# A minibinder interface on sesame UDP-glycosyltransferase 86A1

The binder covers a largely hydrophobic surface of UDP-glycosyltransferase 86A1 from Sesamum, where an aromatic-rich strand and its neighboring loops lie alongside helices bearing charged side chains.

Target sequence: MAYPKPHAIVIPYPYQGHVAPMINLSIRLASRGFTITFVQTDLNHHLISKAQNLPAADVDVFDDARKSGLDIRYTTISDGFPLEYDRYLNFGEYWETMFRDFPDRVDEIVVRTMKLADESLEMPPFFCWLLMLPLRGQQP

Starting binder, an 84-residue helical minibinder: PPFTFEEEKEYLNEFHDVVIEVLEEVNVKSFAAEYKKGKLSKDDPVRYYAKIMGRIGKRLDFSEEFIEERIKEYRNIMKKVFKQ

A model of the two together, with the target as the first chain:
């Protein structure tokens, strides 16, 4: 009943169609006793804000889940570009930069999260890269 | 496009189910309890992650090279966290 929770860090691959399925997986894992740290790009957070017609500061993707008692923590990271950068017009530059730099940003947030968990005597997170695995057809 | 909407939906459901099944098979909650009690070495989280990723990779037909790189990345992160 009162036992240590495993901690998973969920980082949706920032490619089209990955965010909503990973939100669903995060809720399923949290319902099974996980602590979840969900990491969203600031662009995707902004797009959700626009879709809900709310200021970014008022968006809480996991509001209902947390009200039901699930331990889901939410943070954002930059993809390396301002929100207004035209990622479609500059598609090649965008993806080149993403492959080069985004893994380092992910590494930094994962290390920071694991250090905080260690200081709290919580289990280190298991799944920092699991939920960034490519979909079928994208694997090497 | 390589997938229809229905094919992608099925894959994501399969992915979710595989992850949950593997976590139950390896008894992640028992491992977490033992780690917090200090009964496991600092290398045990990496060994456990490797078991999890290996099983997921086998069921989803991920290449061994892809899985090995994920494990290597996790090991390097753990070194940074714990100065191993």
């Amino acid at each position: 009943m009162a036992y240590p929770k495993p901690h998973a860090i969920v980082i949706p691959y920032p490619y089209q169609g990955h965010v909503a399925p990973m939100i669903n997986l995060s809720i399923r894992l949290a319902s099974r006793g996980f602590t979840i740290t969900f990491v969203q790009t600031d662009l995707n957070h902004h797009l959700i804000s626009k879709a809900q017609n709310l200021p970014a500061a008022d968006v809480d993707v996991f509001d209902d889940a947390r009200k039901s008692g699930l331990d889901i923590r939410y943070t954002t990271i930059s993809d390396g570009f301002p929100l207004e950068y035209d990622r479609y017009l500059n598609f090649g530059e965008y993806w080149e930069t993403m492959f080069r730099d985004f893994p380092d940003r992910v590494d930094e947030i994962v290390v920071r999260t694991m250090k905080l968990a260690d200081e709290s005597l919580e289990m280190p997170p298991f799944f920092c890269w699991l939920l960034m695995l490519p979909l079928r057809g994208q694997q090497p | 496009p390589p997938f229809t909407f229905e094919e992608e939906k099925e894959y994501l459901n399969e992915f979710h189910d595989v992850v949950i099944e593997v976590l139950e098979e390896v008894n992640v909650k028992s491992f977490a309890a033992e780690y917090k009690k200090g009964k496991l070495s600092k290398d045990d989280p990496v060994r456990y992650y490797a078991k999890i990723m290996g099983r997921i990779g086998k069921r989803l037909d991920f290449s061994e090279e892809f899985i090995e790189e994920r494990i290597k990345e996790y090991r390097n992160i753990m070194k940074k966290v714990f100065k191993q």

Every structure and binding effect described here is computed, not measured. Each variant is built on the best design so far and compared with it, and substitutions are carried forward only where stated. Target residues are labeled as such; all others are the binder's.

## Helices 1 and 4

The first variant is I20->Y/Y74->F/I77->M/F82->R. In helix 1, I20 rests against target R28 and R32. In helix 4, Y74 hydrogen-bonds to the backbone of target P125, I77 meets target V110 and M114, and F82 grazes target D118. Predicted binding deteriorates. R82 gains a salt bridge to target D118, but Y20 makes little contact, F74 cannot form the hydrogen bond, and E24 loses its salt bridge to target R32. These losses may outweigh the gain.

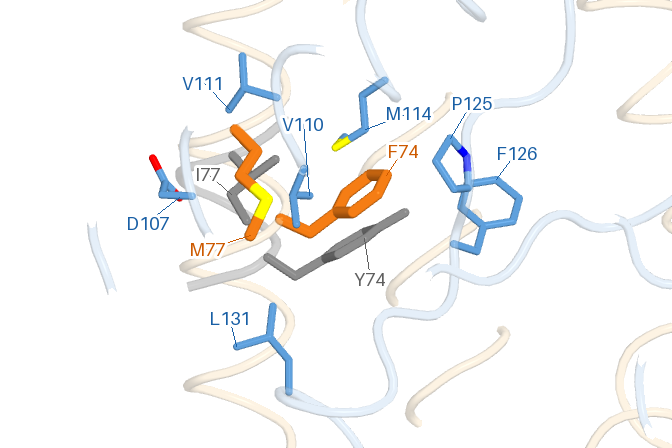
I77->M and Y74->F near target V110, M114 and P125, with old side chains gray, new ones orange and target residues blue. Each close-up shows one of several predicted models, with close polar atoms joined by dashes; the description keeps to bonds found in a majority of the models.

The binder is next altered by E8->A/Y11->R/F15->L/F82->G. E8 and Y11 lie by target L135, F15 against target M22 and L131, and F82 near target D118. Its modelled grip loosens. R11 still reaches target L135, but the three smaller side chains make no lasting contact, so their combined loss of buried surface may be responsible.

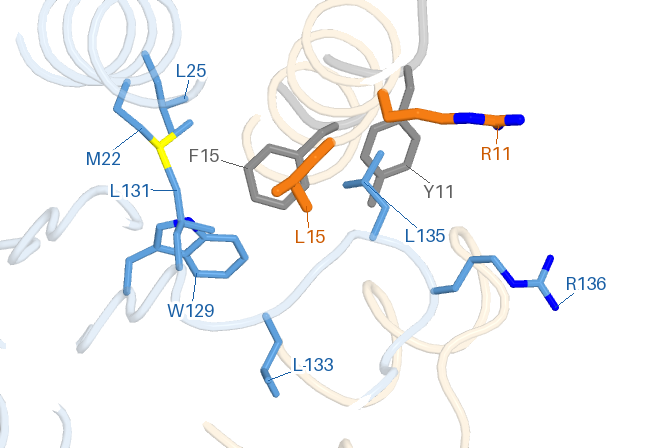
F15->L and Y11->R near target M22, L131 and L135.

## Helix 2 and the adjoining end of helix 1

K29->G/Y74->F changes two hydrogen-bonding residues: K29 bonds to target Y3 and the backbone of target R32, and Y74 to the backbone of target P125. Predicted affinity roughly equals that of the best design so far. G29 loses contact, while F74 stays against target M114 and F126 and adds target C128. These hydrogen bonds appear dispensable here.

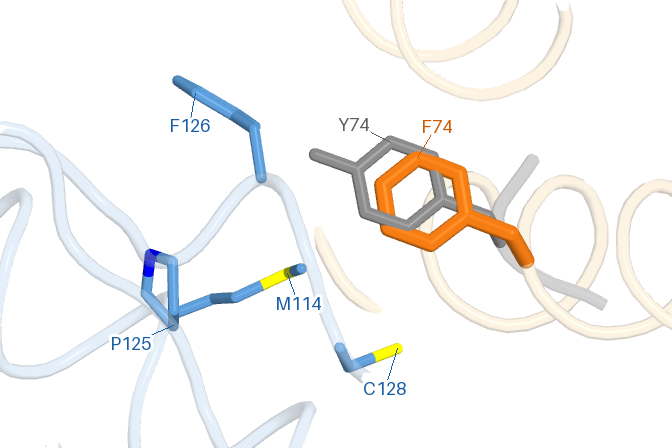
Y74->F among target M114, P125, F126 and C128.

In L12->V/L23->K/V28->I/Y74->F, the original L12 touches target P21 and L135, L23 target F34 and F127, V28 target P6, F34 and F126, and Y74 target M114 and F126. Computed binding goes down sharply, and no reliable complex emerges. Y74->F was tolerated before, so suspicion falls elsewhere, especially on a charged K23 facing two phenylalanines.

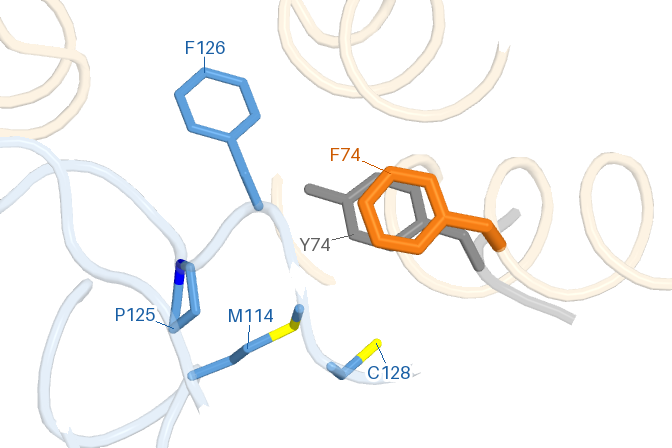
Y74->F near target M114, P125 and F126, with the variant overlaid on the earlier design's pose.

L23->D/K29->Y replaces that same leucine and the lysine beside target Y3, P6 and R32. Predicted binding deteriorates greatly, again without a dependable placement. Both charges tried at position 23 accompany this result, suggesting that its aromatic pocket cannot compensate for stripping water from a charged group. Neither substitution is tested alone, however.

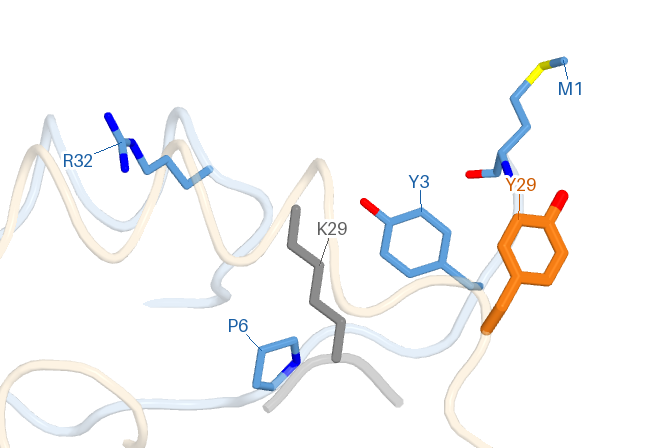
K29->Y near target Y3, P6 and R32, with the variant superimposed on the earlier design's pose.

## Helix 1 and the central hydrophobic surface

H16->P/F62->I alters H16, which touches target L25 and hydrogen-bonds to the backbone of target P21, and loop residue F62, which grazes target P134. The modelled grip tightens, and this becomes the best design so far. P16 keeps target L25, and I62 brushes target L133. Nearby, E8 gains a hydrogen bond to target H18, L12 meets that histidine, and V19 reaches target L25. Proline usually disturbs helices, but here it may help reseat helix 1, although I62 could also contribute.

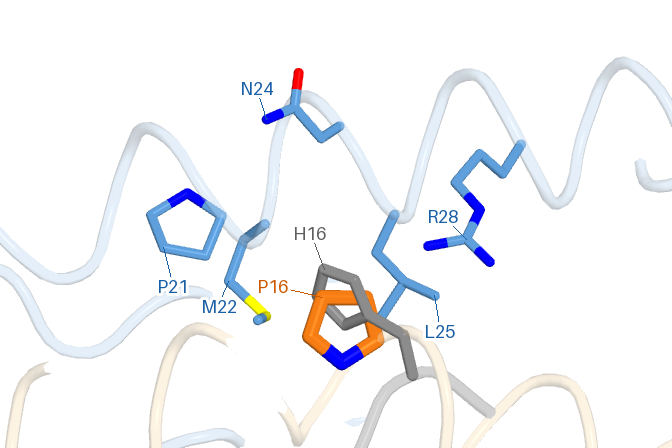
H16->P beside target P21, M22 and L25.

F15->Y/I20->K changes two well-surrounded residues: F15 now contacts target M22, L25, W129 and L133, and I20 target L25, R28, L29 and R32. Predicted affinity falls far behind. The binder moves, Y15 retains only target L25 and L133, K20 disengages, and D17 loses its salt bridge to target R28. Lysine probably suits neither the target's leucines nor its like-charged arginines.

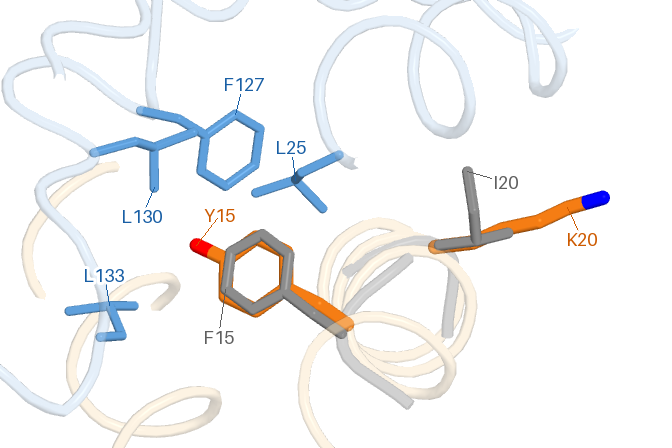
F15->Y and I20->K with target L25, F127 and L133, the old binder overlaid on the new pose.

F15->M/I20->L/A32->Y/I52->F revisits both sites, along with A32, against target P6 and M123, and helix 3 residue I52, against target F127. Computed binding stays put. M15 holds target M22 and L133, and L20 keeps most of the isoleucine's partners. Y32 spans target P4, M123 and F127, while F52 turns to target W129 and L131. One set of hydrophobic contacts seems simply to replace another.

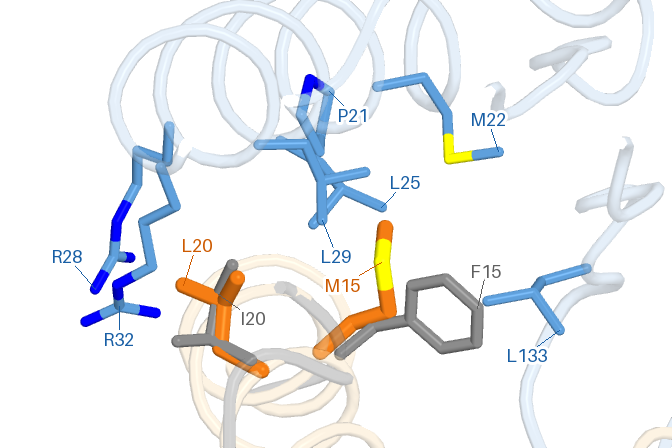
F15->M and I20->L among target M22, L25, R28, L29 and R32.

## Contacts across the helical bundle

V19->L/A32->M enlarges V19, which meets target L25 and W129, and A32, beside target P6 and M123. Predicted binding holds steady, though the binder repositions. L19 trades target W129 for target L29, and M32 adds target P4, while V28 loses target F34. The gains and losses plausibly cancel.

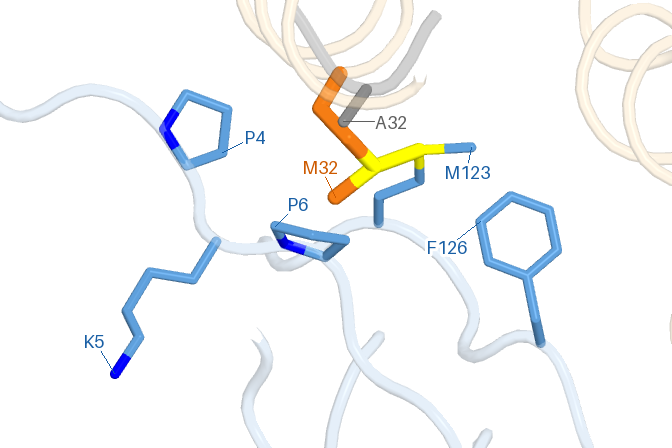
A32->M beside target P4, P6 and M123.

The binder is then altered by P2->G/V28->A/P45->L/E73->R. P2 and P45 only skim target Q138 and F126, respectively; V28 touches target F34 and F126; E73 has no stable partner. The expected grip tightens, making this the best design so far. G2 and L45 touch the target lightly, and A28 keeps target F126. R73 lies against target P103 and forms salt bridges with target D104 and D107, while K80 loses its bridge to the latter. Replacing a negative charge with a positive one beside two aspartates is a likely, though not isolated, cause.

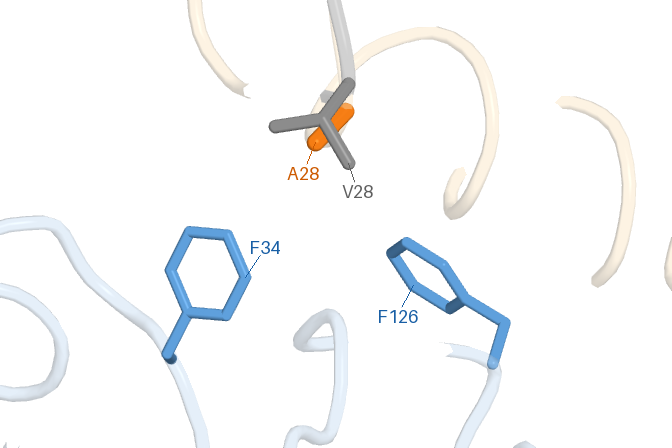
V28->A next to target F34 and F126.

## The N-terminal segment and the loops

F3->K/I20->K replaces F3, a loop residue against target L133, and I20, amid target L25, R28, L29 and R32. Predicted affinity is much lower. The binder shifts, both lysines make only glancing contact, and helix 1 loses its links to target H18 and M22. A second large drop involving K20 strengthens the inference that positive charge is unsuitable there.

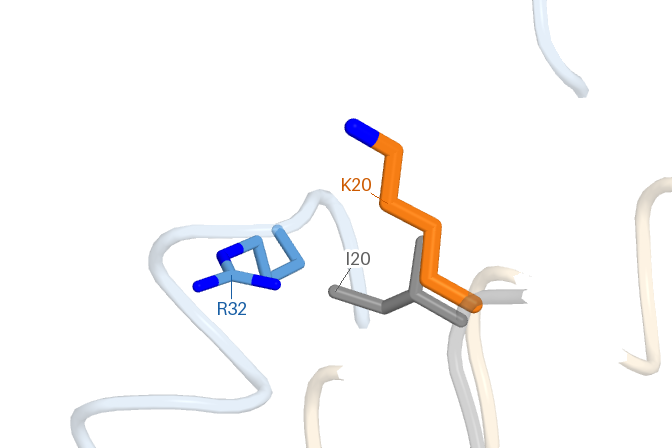
I20->K near target R32, with the old binder superimposed on the new pose.

In K29->R/I62->Y, the original K29 hydrogen-bonds to the backbone of target R32, and I62 now leans on target W129. Computed binding is essentially unchanged. R29 preserves the bond and adds target P6, while Y62 keeps the tryptophan and adds target P134. Both sites seem to have room for larger groups without rewarding them here.

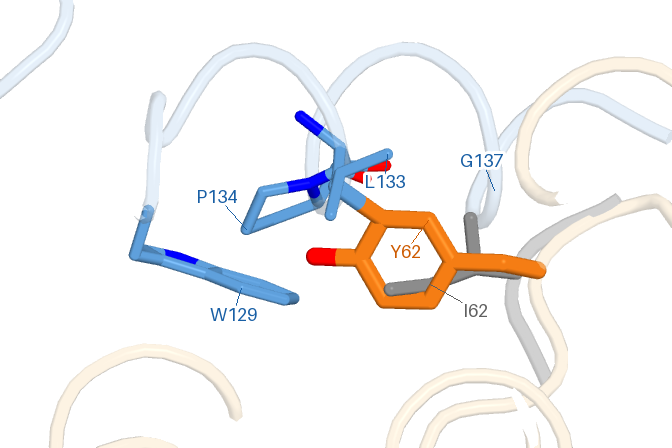
I62->Y near target W129, L133 and P134.

L12->H/A33->V changes L12, which contacts target H18 and L131, and A33, at the fringe of target P4. Predicted binding holds steady. H12 only brushes target P21, V33 remains marginal, and E8 loses its hydrogen bond to target H18. These contacts may matter little, or a new one between M53 and target F127 may compensate.

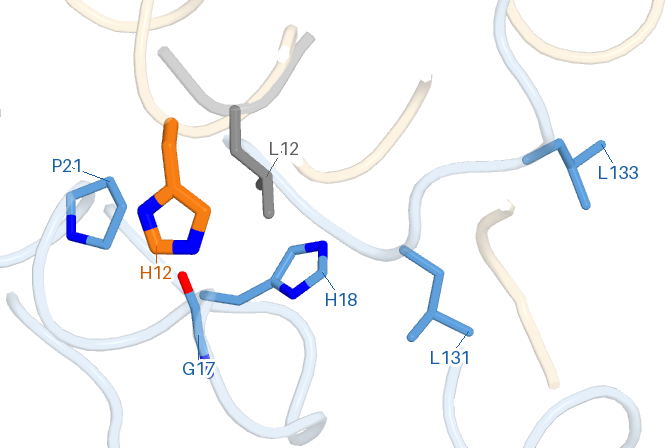
L12->H near target H18, P21 and L131.

## The flanks of the interface

Y35->S/R73->E alters Y35, lying over target M123 and P124, and R73, paired with target D104 and D107. The modelled grip loosens and the binder moves. S35 scarcely reaches the tyrosine's partners, and E73 loses both salt bridges, although K80 recovers its own to target D107. The result fits a preference for arginine at 73, but the missing ring at 35 may share the blame.

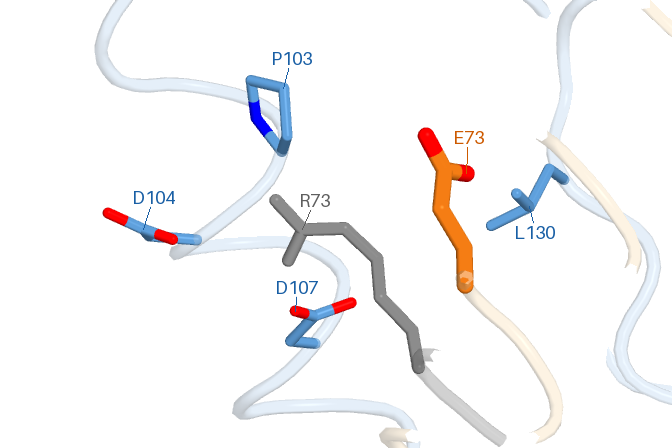
R73->E near target P103, D104 and D107.

F15->S/A33->L/L45->I/R70->F replaces F15, against target M22, L25, W129 and L131; A33 and L45, lightly touching target P4 and F126, respectively; and R70, salt-bridged to target D107. Predicted affinity is about equal. S15 gives up nearly all contact, while L33, I45 and F70 settle against target P4, F126 and W129 in turn. These gains may offset the loss; either way, an aromatic ring at 15 appears not to be essential.

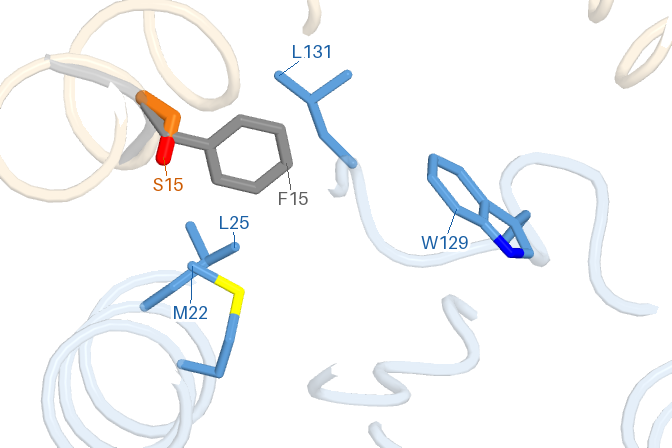
F15->S among target M22, L25, W129 and L131.

In F5->I/E24->M/I62->L/F82->W, F5 starts without a steady partner, E24 is salt-bridged to target R32, I62 touches target W129, and F82 meets target D118 and P124. Computed binding goes down, and the binder repositions. I5 and L62 lack stable contacts, M24 turns toward target L29 and F34, and W82 lies against target M114 and P124. The lost salt bridge and tryptophan contact are both plausible causes.

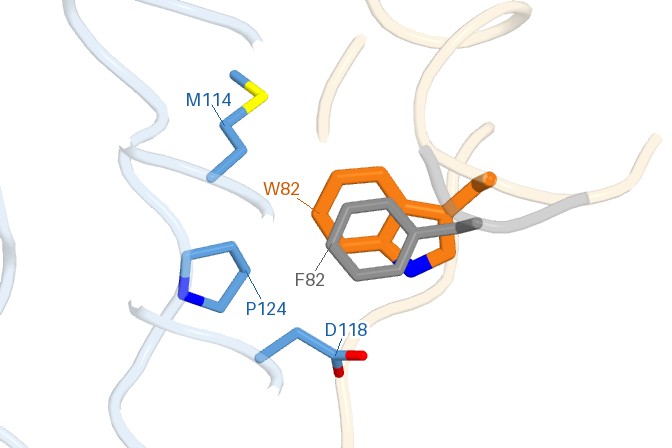
F82->W near target M114, D118 and P124.

## Helix 2 and its neighbors

K29->H/Y49->H changes K29, bonded to the backbone of target R32, and helix 3 residue Y49, which touches target F127 and hydrogen-bonds to the backbone of target C128. Predicted binding improves, and this becomes the best design so far. H29 retains the bond and sets its ring against target P6 and F34. H49 largely withdraws, while L45 engages target P124 and M53 target F127. Better nonpolar fit may explain the gain, but the two substitutions cannot be separated.

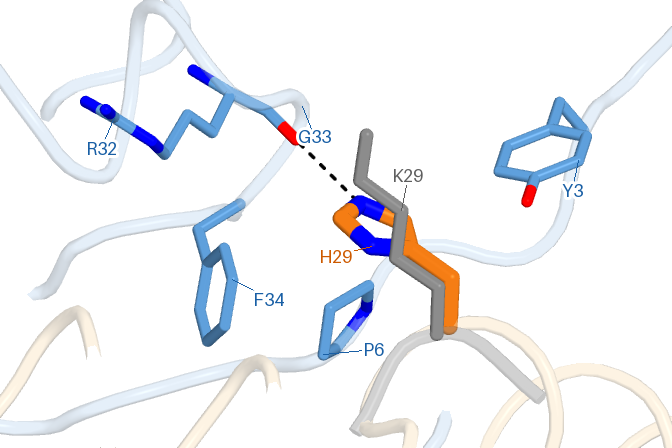
K29->H beside target P6, R32 and F34.

D17->M/E24->D/Y35->H/K36->F alters the salt-bridge partners of target R28 and R32, together with Y35, over target M123 and P124, and K36, against target P4. The expected grip loosens drastically, with no trustworthy bound arrangement. Methionine cannot pair with arginine, and aspartate may be too short at 24, but without a reliable structure these explanations remain tentative.

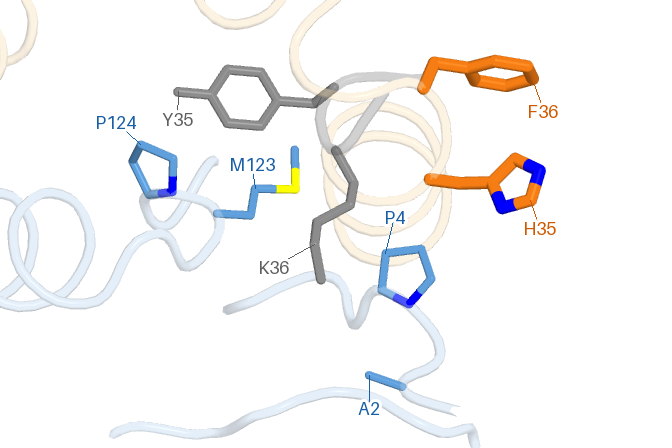
K36->F and Y35->H near target P4, M123 and P124, with the variant overlaid on the earlier design's pose.

## What the target favors

The best design overall carries P2->G/H16->P/V28->A/K29->H/P45->L/Y49->H/F62->I/E73->R. Its interface is confidently modelled, and its predicted binding is far better than that of the starting binder.

Final sequence: PGFTFEEEKEYLNEFPDVVIEVLEEVNAHSFAAEYKKGKLSKDDLVRYHAKIMGRIGKRLDISEEFIEERIKRYRNIMKKVFKQ

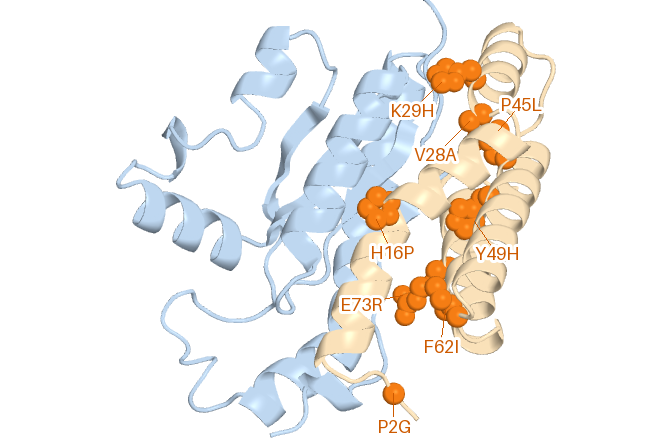
The final complex, with the target pale blue, the binder pale orange and side chains that differ from the start as orange spheres.

The predictions favor a hydrophobic center flanked by complementary charges, though no substitution was tested singly. The center calls for isoleucine or leucine at 20, against target L29 and the arginine stems, and leucine at 23, against target L29 and F34. F31, Y48, I52, M53, I56 and I62 cover the target's F126, F127 and W129, while helix 4 presents I77, M78, V81 and F82 to target M114.

Around this center, the predictions favor acidic D17 and E24 opposite target R28 and R32, and arginine at 73 opposite target D104 and D107. They also support P16 beside target L25, H29 against target P6 and F34, and Y35 over target M123 and P124. Positions 15, 32 and 33 accept varied side chains in some combinations.

The changes to avoid, on these predictions, are charge at 23, lysine at 20, and combinations that disturb the flanking salt bridges or strip away several hydrophobic contacts without replacing them.